# Side-chain edits in a minibinder against 6-carboxy-5,6,7,8-tetrahydropterin synthase

The surface that this minibinder covered on 6-carboxy-5,6,7,8-tetrahydropterin synthase consisted mostly of β-strands, bordered by loops and a little helix. It offered a mixture of nonpolar side chains, several histidines and backbone groups available for hydrogen bonding. The structures and effects on binding described here are a prediction model's presumably sensible estimates, and none was measured.

Target sequence: MNRAGSASVSGTGSSDSLHPSGPRESALFSITVRDHVMIAHSLRGEVFGPAQQRHGATYLVDATFRRRELDADGIVVDIALATAQLSATLADLNHRDLDEHPEFAGLNTTTEFLARTIADRLAERIAAGALGPGAAGLTGLAVTLHESHVAWASYEREL

Starting binder, 65 residues: MTLKERLAQEVWLELYKLKREGDPRASEEIARELREVQFTPPESPAALREAERRLERLLRRLRAR

Structure prediction before any mutation:
Amino acid sequence: MNRAGSASVSGTGSSDSLHPSGPRESALFSITVRDHVMIAHSLRGEVFGPAQQRHGATYLVDATFRRRELDADGIVVDIALATAQLSATLADLNHRDLDEHPEFAGLNTTTEFLARTIADRLAERIAAGALGPGAAGLTGLAVTLHESHVAWASYEREL
Amino acid sequence: MTLKERLAQEVWLELYKLKREGDPRASEEIARELREVQFTPPESPAALREAERRLERLLRRLRAR
Repeated sequence: MNRAGSASVSGTGSSDSLHPSGPRESALFSITVRDHVMIAHSLRGEVFGPAQQRHGATYLVDATFRRRELDADGIVVDIALATAQLSATLADLNHRDLDEHPEFAGLNTTTEFLARTIADRLAERIAAGALGPGAAGLTGLAVTLHESHVAWASYEREL
Repeated sequence: MTLKERLAQEVWLELYKLKREGDPRASEEIARELREVQFTPPESPAALREAERRLERLLRRLRAR
């Protein structure tokens, strides 16, 4: 449910004495959609301890889309499209041994690395128009991979 | 590593193996239940033991011929 009081439209005509022009200028709306990905991998380096051995990981993946102003329909992004694009982005990784994935050859596929990879790929889809024309107003994207209920890594970027 | 965590890894590895082999035992139902157990904090020792029992049941289902 969207907050009432979206929008810049009413700001100056009725409220110039009540607010500096700034309260909404720094505020952002966001929508988060969630999916998951299951991978196997190993991480090179003594700092990784037992994770140096091949092991499985399941991540809950949150993709958060940010904008300053709601679109003409009063939304941040179409949730169904956002969900579908996150799922499509994860499909290349899902159920794979990333040690055998050609694109990641020689790389440590840490939680942080995967968060950036997913975010950058999702950003490419957004730039290609996959979230529809209203998404041109999106200004930010964050991807969070949860390793457990108490640990996660995020990558945030501008769009 | 806790017992819950070890059991979850065993279930995960069996799901992973069976999924790549195309085995119908690697169902989305089992995958979803594994995720629920993995990402739900146990609120008591009894809840923790129940989570462990759920994982053991999943493992038996995946290992059944």

The binder met this surface with two helices. On helix 1, Q9 and W12 lay against the target's strands, while Y16 and K19 reached the target loop around H95. On helix 2, R35, Q38 and F39 contacted the strands, and P41 in the following loop touched target H149. Each mutant was made from the running best, initially this starting design, and compared with it.

## R35→H

Binder R35, on helix 2, hydrogen-bonded to target H36 and rested against both H36 and T58. With histidine in its place, the mutant ranked worse. No reliable pose emerged, so the new contacts were unknown. Histidine is shorter than arginine and mostly uncharged, and it may have been unable to reach the same partners.

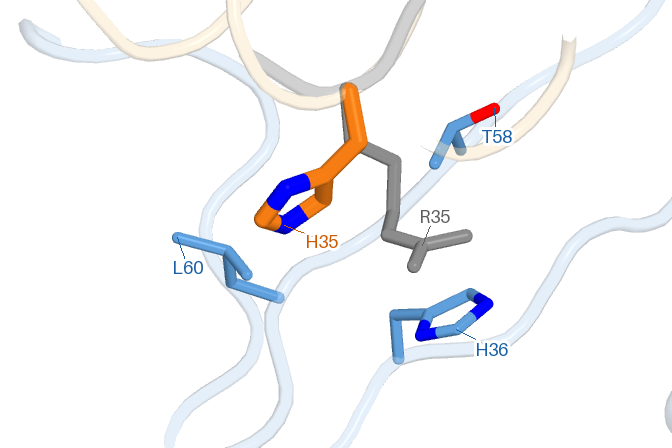
R35→H beside target H36, T58 and L60, with the old side chain in gray, the new one in orange and target residues in blue. Each close-up shows one of several predicted models, with close polar atoms joined by dashes; the text counts only contacts that most of the models share.

## K19→Q

On helix 1, binder K19 leaned on target H95. Glutamine left the ranking about level and was not kept. Q19 still touched H95 and added a hydrogen bond to it. Elsewhere on the helix, binder W12 traded its bond to target T58 for one to the I39 backbone, and binder Q9 lost its bond to target G56. Gains and losses may have cancelled.

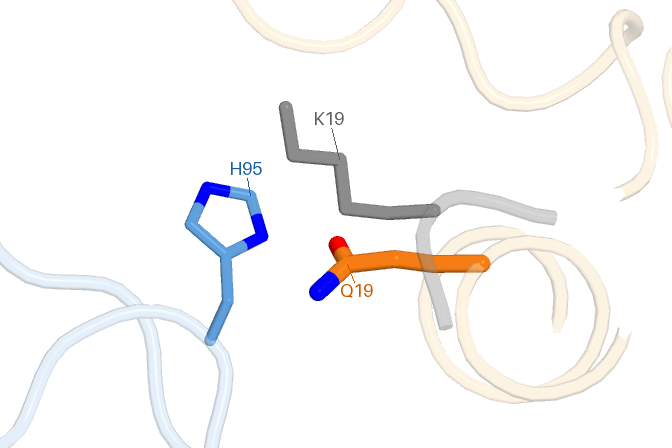
K19→Q next to target H95.

## L15→M, R35→A and F39→L

Binder L15, on helix 1, only grazed target M38, while R35 met target H36 and T58. Binder F39, on helix 2, nestled among target T58, Y59, L60, H146, E147 and S148. The triple mutant underperformed in silico and could not be placed with confidence. Trimming two interface side chains was a plausible cause, though the effects of the three edits could not be separated.

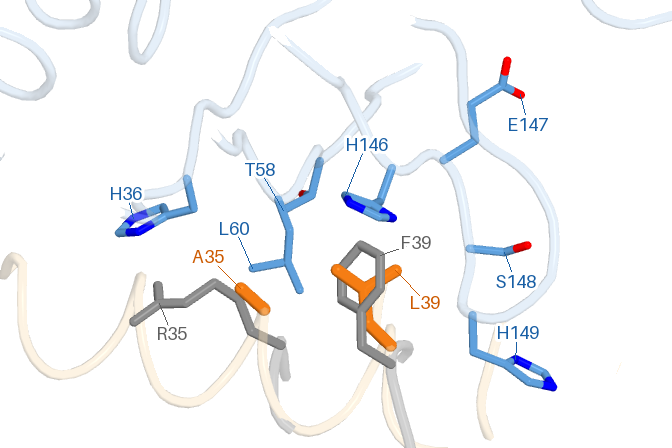
F39→L and R35→A with target H36, T58, L60 and H146 through H149.

## F39→M

Here the only edit was at binder F39, whose ring bridged the target strands carrying T58 and E147. Methionine was computed to be unfavorable, and its pose was uncertain. It is hydrophobic but flexible, which suggested that nonpolar character could not substitute for the shape of a flat, rigid ring.

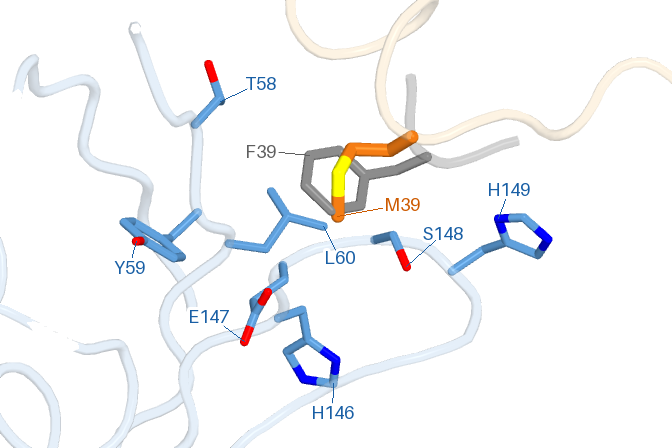
F39→M among target T58 through L60 and H146 through H149.

## F39→Y

This edit added a hydroxyl to the binder ring that lay against target L60, H146 and their neighbors. By the score, the mutant was inferior. Without a dependable pose the reason remained a guess: the site may have lacked room for the hydroxyl, or a partner to replace the water it would shed.

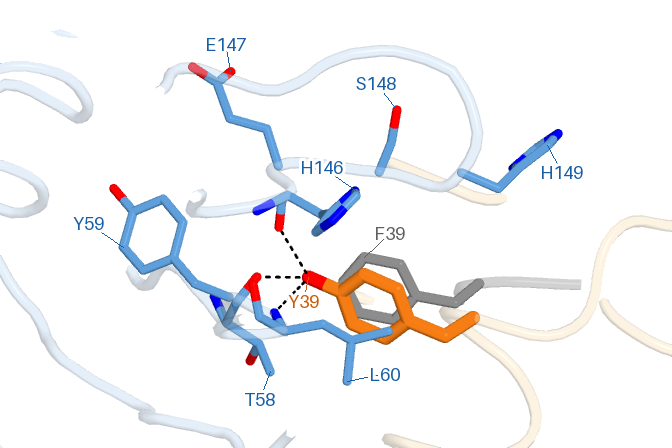
F39→Y shown with target T58 through L60 and H146 through H149.

## F39→S

Small, polar serine replaced binder F39 and its broad contact across the target strands. The mutant ranked far worse. Its position on the target was unresolved, but serine could presumably cover little of the surface that the ring had buried.

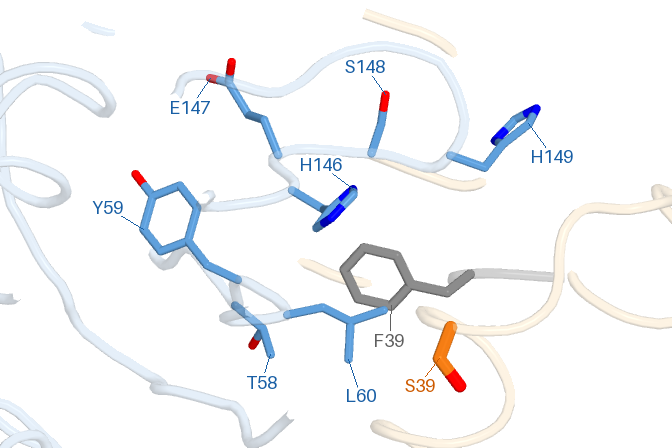
F39→S near target T58 through L60 and H146 through H149.

## R35→Y

Binder R35, the hydrogen-bond partner of target H36, became tyrosine. This mutant underperformed the running best in silico and gave no trustworthy pose. Like histidine, tyrosine can form hydrogen bonds, so arginine's flexible reach or positive charge may have been what both rings lacked.

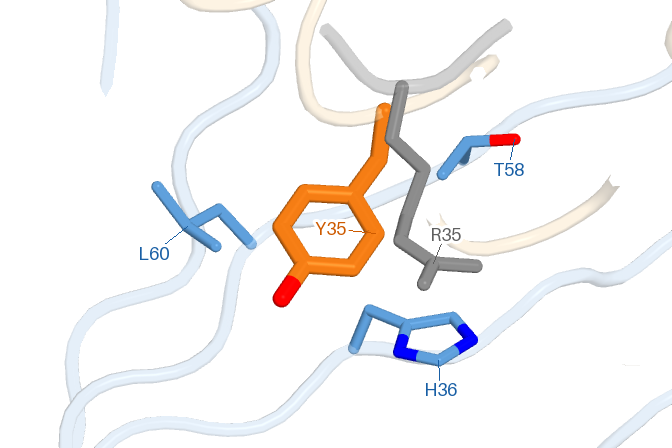
R35→Y alongside target H36, T58 and L60.

## F39→G

Glycine removed the whole side chain of binder F39 from its seat by target T58, L60 and H146. The edit was computed to be strongly unfavorable, and no contacts could be assigned reliably. Besides leaving the site empty, glycine may have loosened the end of helix 2, since it makes a backbone more flexible.

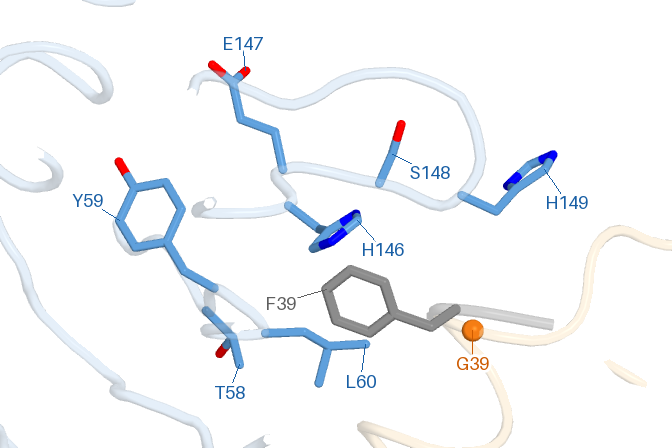
F39→G laid onto the earlier design's pose, with target T58 through L60 and H146 through H149.

## L13→Y

Binder L13, on helix 1, had no consistent contact with the target. The tyrosine mutant ranked better and became the running best. Y13 reached target A40, R54, H55 and G56, so the longer aromatic side chain probably helped by covering surface that leucine had missed.

Its neighbors adjusted too. Binder W12 gained contact with target H95 and a bond to the I39 backbone, while giving up A40 and its bond to T58. Binder Y16 settled against target D97, and binder Q9 lost its bond to target G56.

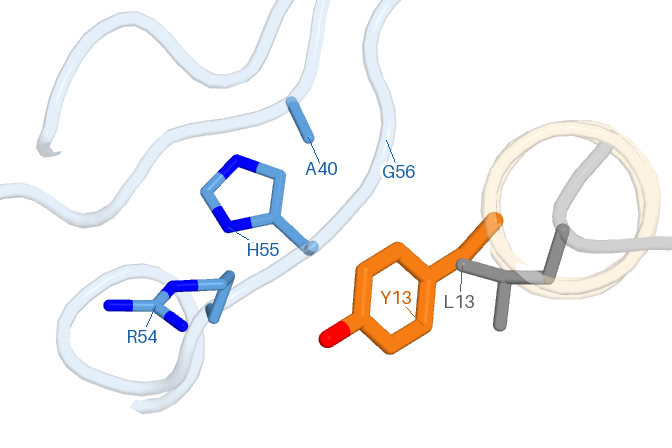
L13→Y with target A40, R54, H55 and G56.

## W12→T

In the running best, binder W12 on helix 1 touched target M38, I39, G56, A57 and H95, and hydrogen-bonded to the I39 backbone. Threonine proved far superior by the score, and the edit was carried forward with Y13.

T12 retained target M38, G56 and A57 and formed a hydrogen bond to T58. Target M38 also gained contact with binder L15, while losing it with binder A31 and R35. A compact side chain may have let helix 1 sit more comfortably on the strands. Tryptophan's many contacts had not guaranteed a good fit.

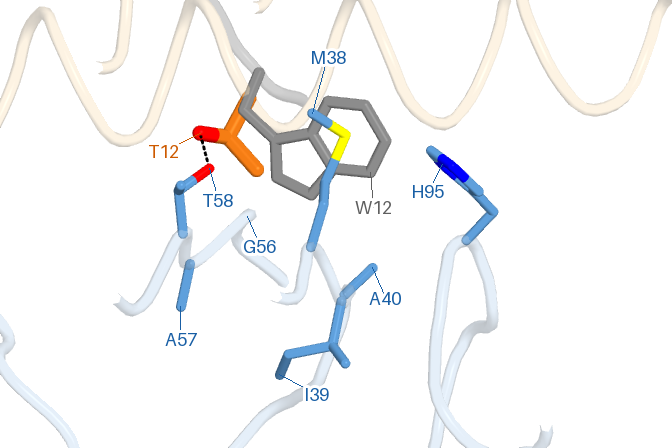
W12→T amid target M38 through A40, G56 through T58, and H95.

## F39→T

With Y13 and T12 in place, binder F39 still spanned target T58 through L60 and H146 through S148. Threonine here underperformed by a wide margin in silico. T39 touched only target L60, and a new hydrogen bond from binder K4 to target H149 apparently could not offset the missing ring.

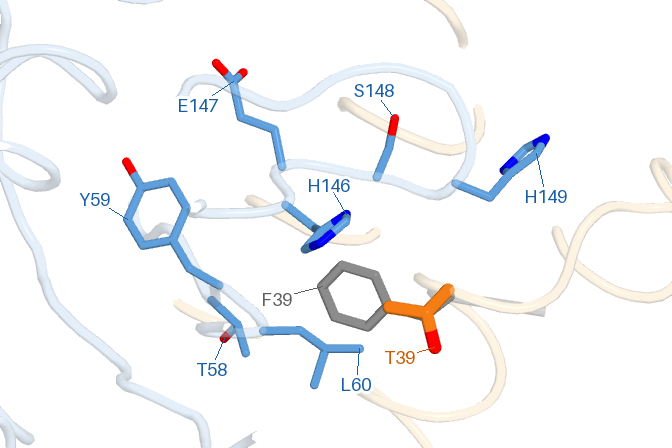
F39→T beside target T58 through L60 and H146 through H149.

## L15→Y

Binder L15, on helix 1, now rested on target M38. Its replacement by tyrosine was computed to be roughly neutral, and the running best kept leucine. Y15 touched the same methionine and nothing new, which may explain why the extra bulk mattered little.

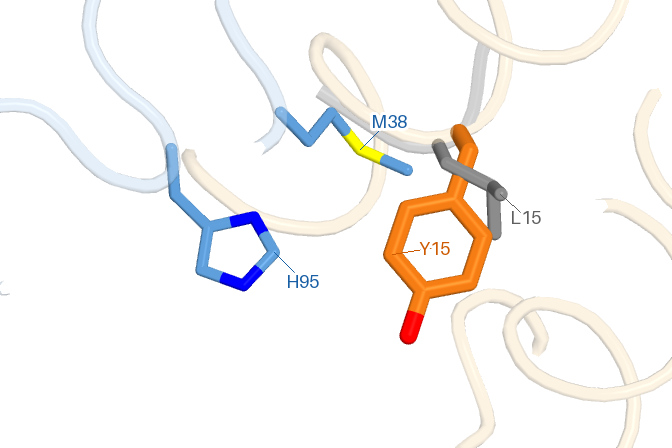
L15→Y near target M38 and H95.

## P42→I

Binder P42, in the loop after helix 2, lay against target H149. The isoleucine mutant ranked about the same and was not retained. I42 preserved the contact and added a hydrogen bond to H149 through its backbone. Such a bond at the rim of an interface competes with water and may have been worth little.

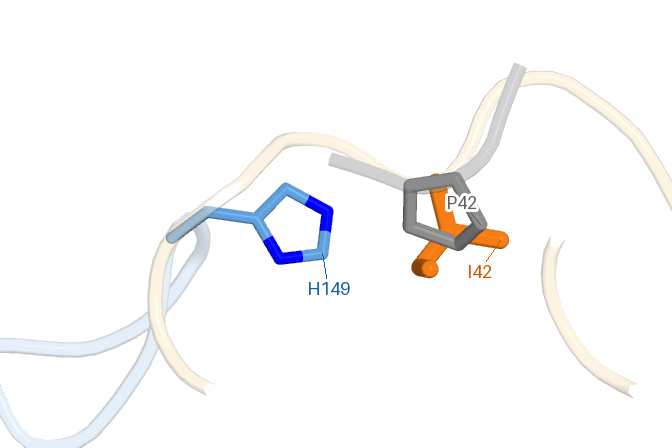
P42→I next to target H149.

## F39→A

Alanine cut binder F39, which covered target L60 and the surrounding strand residues, down to a methyl group. The result was far inferior by the score. A39 merely brushed target H149, although a salt bridge appeared between binder R20 and target E100. Because alanine suits helices well, lost packing was a likelier explanation than a weakened helix.

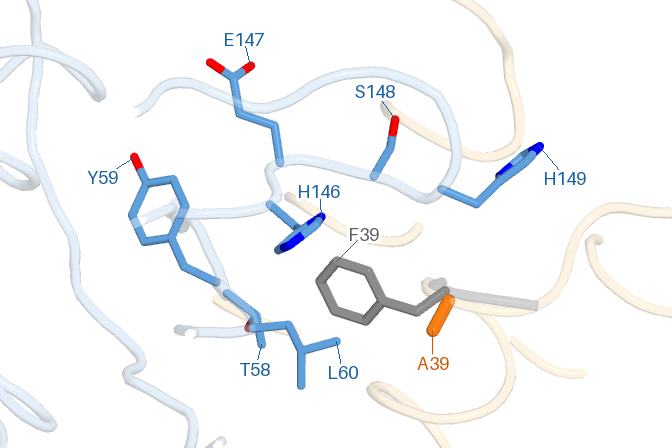
F39→A with target T58 through L60 and H146 through H149.

## P41→N

The binder's loop residue P41 also touched target H149. Asparagine made no appreciable difference to the ranking, so proline stayed. N41 held the contact and hydrogen-bonded to H149. As at binder position 42, an extra bond to this histidine seemed to add little.

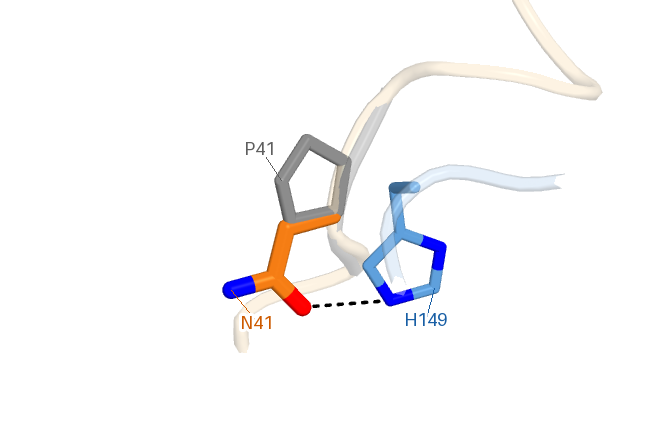
P41→N beside target H149.

## Q9→D, Q38→H and P41→N

Binder Q9, on helix 1, touched target H55 and G56. Binder Q38, on helix 2, hydrogen-bonded to the backbones of target T58 and E147, and binder P41 met target H149. Together the three edits were computed to be unfavorable, and none was kept.

D9 touched only target G56. H38 retained the bond to target E147 and touched S148, but lost the bond to T58, while N41 again bonded to target H149. Since P41→N alone had been neutral, suspicion fell on the two glutamine edits, without distinguishing between them.

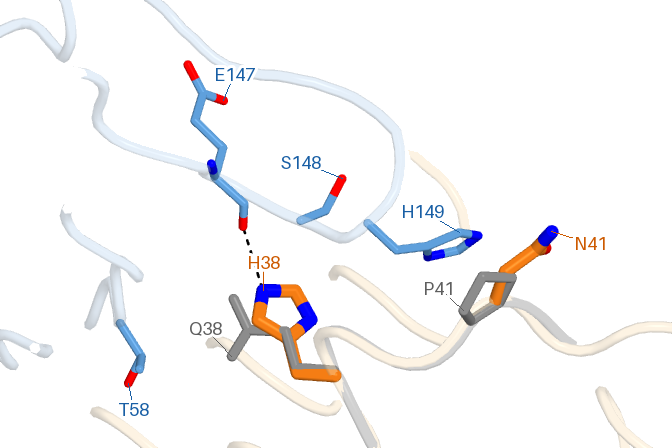
Q38→H and P41→N with target T58, E147, S148 and H149.

## Y13→F, L15→Y and Y16→V

All three edits lay on helix 1. Binder Y13 had touched target A40, R54, H55 and G56, binder L15 had touched target M38, and binder Y16 had covered target A40, H95, R96 and D97. The mutant outperformed the running best in silico and replaced it.

F13 kept all of the tyrosine's partners except G56. Y15 spanned target M38 and H95, and V16 sat against target M38, I39 and H95. Binder Q9 gained a backbone-to-backbone hydrogen bond with target G56, and binder R20 formed a salt bridge with target E100, while binder R35 lost touch with target T58.

L15→Y alone had been neutral, so the gain seemed to require at least one of the other edits. Perhaps the smaller valine let Y15 share H95 and completed a nonpolar patch around M38, but no single edit could be credited.

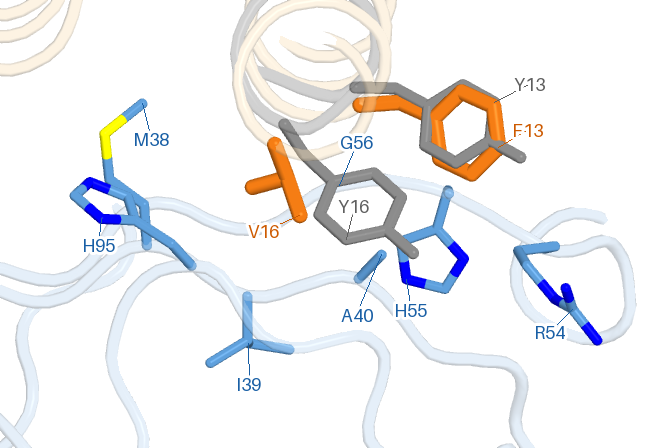
Y16→V and Y13→F among target M38 through A40, R54 through G56, and H95.

## Q38→D

Binder Q38, on helix 2, still linked the backbones of target T58 and E147. With aspartate, the mutant ranked far worse and was dropped. D38 made no lasting contact, and the binder shifted. Binder E5 picked up target S148 and H149, while binder Q9 lost target H55 and its G56 bond, and binder T12 lost target A57.

Glutamine's amide can donate hydrogen bonds to backbone carbonyls, which the shorter, negatively charged aspartate cannot do. That difference probably cost the binder an anchor.

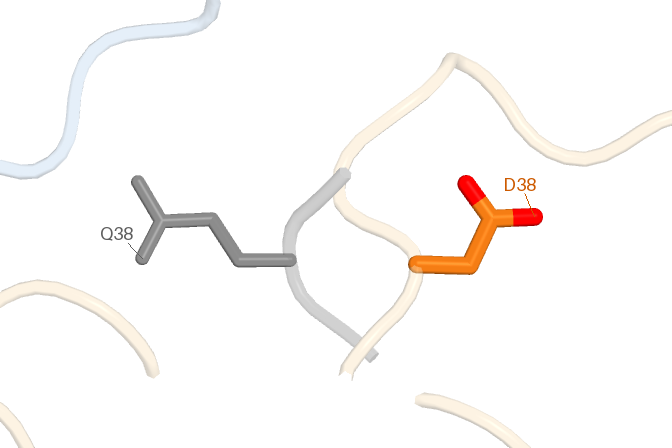
Q38→D with the old binder laid onto the new pose, and no target residue close enough to be drawn.

## The final design

The best design overall carried W12→T, L13→F (by way of tyrosine), L15→Y and Y16→V. It ranked far better than the start, and its interface was predicted with confidence.

Final binder: MTLKERLAQEVTFEYVKLKREGDPRASEEIARELREVQFTPPESPAALREAERRLERLLRRLRAR

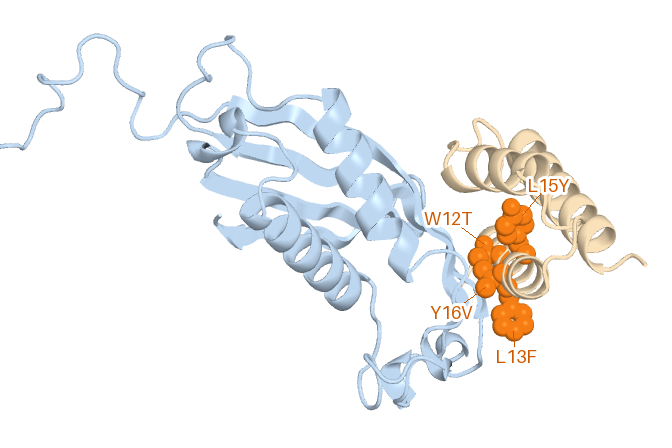
The final complex, with the target in pale blue, the binder in pale orange and side chains that differ from the start as orange spheres.

## What this target wants from a binder

On helix 2, the predictions favored phenylalanine at binder position 39, across the target strands bearing L60 and H146. Methionine and tyrosine ranked worse there, and small residues far worse. They also favored long hydrogen-bond donors nearby: glutamine at 38 for the backbones of target T58 and E147, and arginine at 35 for target H36. Aspartate at 38 and histidine or tyrosine at 35 were choices to avoid.

On helix 1, the predictions preferred compact threonine to tryptophan at 12, beside target T58, and an aromatic ring at 13, against target A40, R54 and H55. Y15 and V16, around target M38 and H95, were favored as a set with F13. Binder Q9, bonded to the target G56 backbone, and binder R20, paired with target E100, completed this face, though neither was varied alone. Extra hydrogen bonds from binder positions 19, 41 and 42 to the target's loop histidines brought no computed advantage, so predicted binding appeared to depend mainly on how well side chains fitted the strands.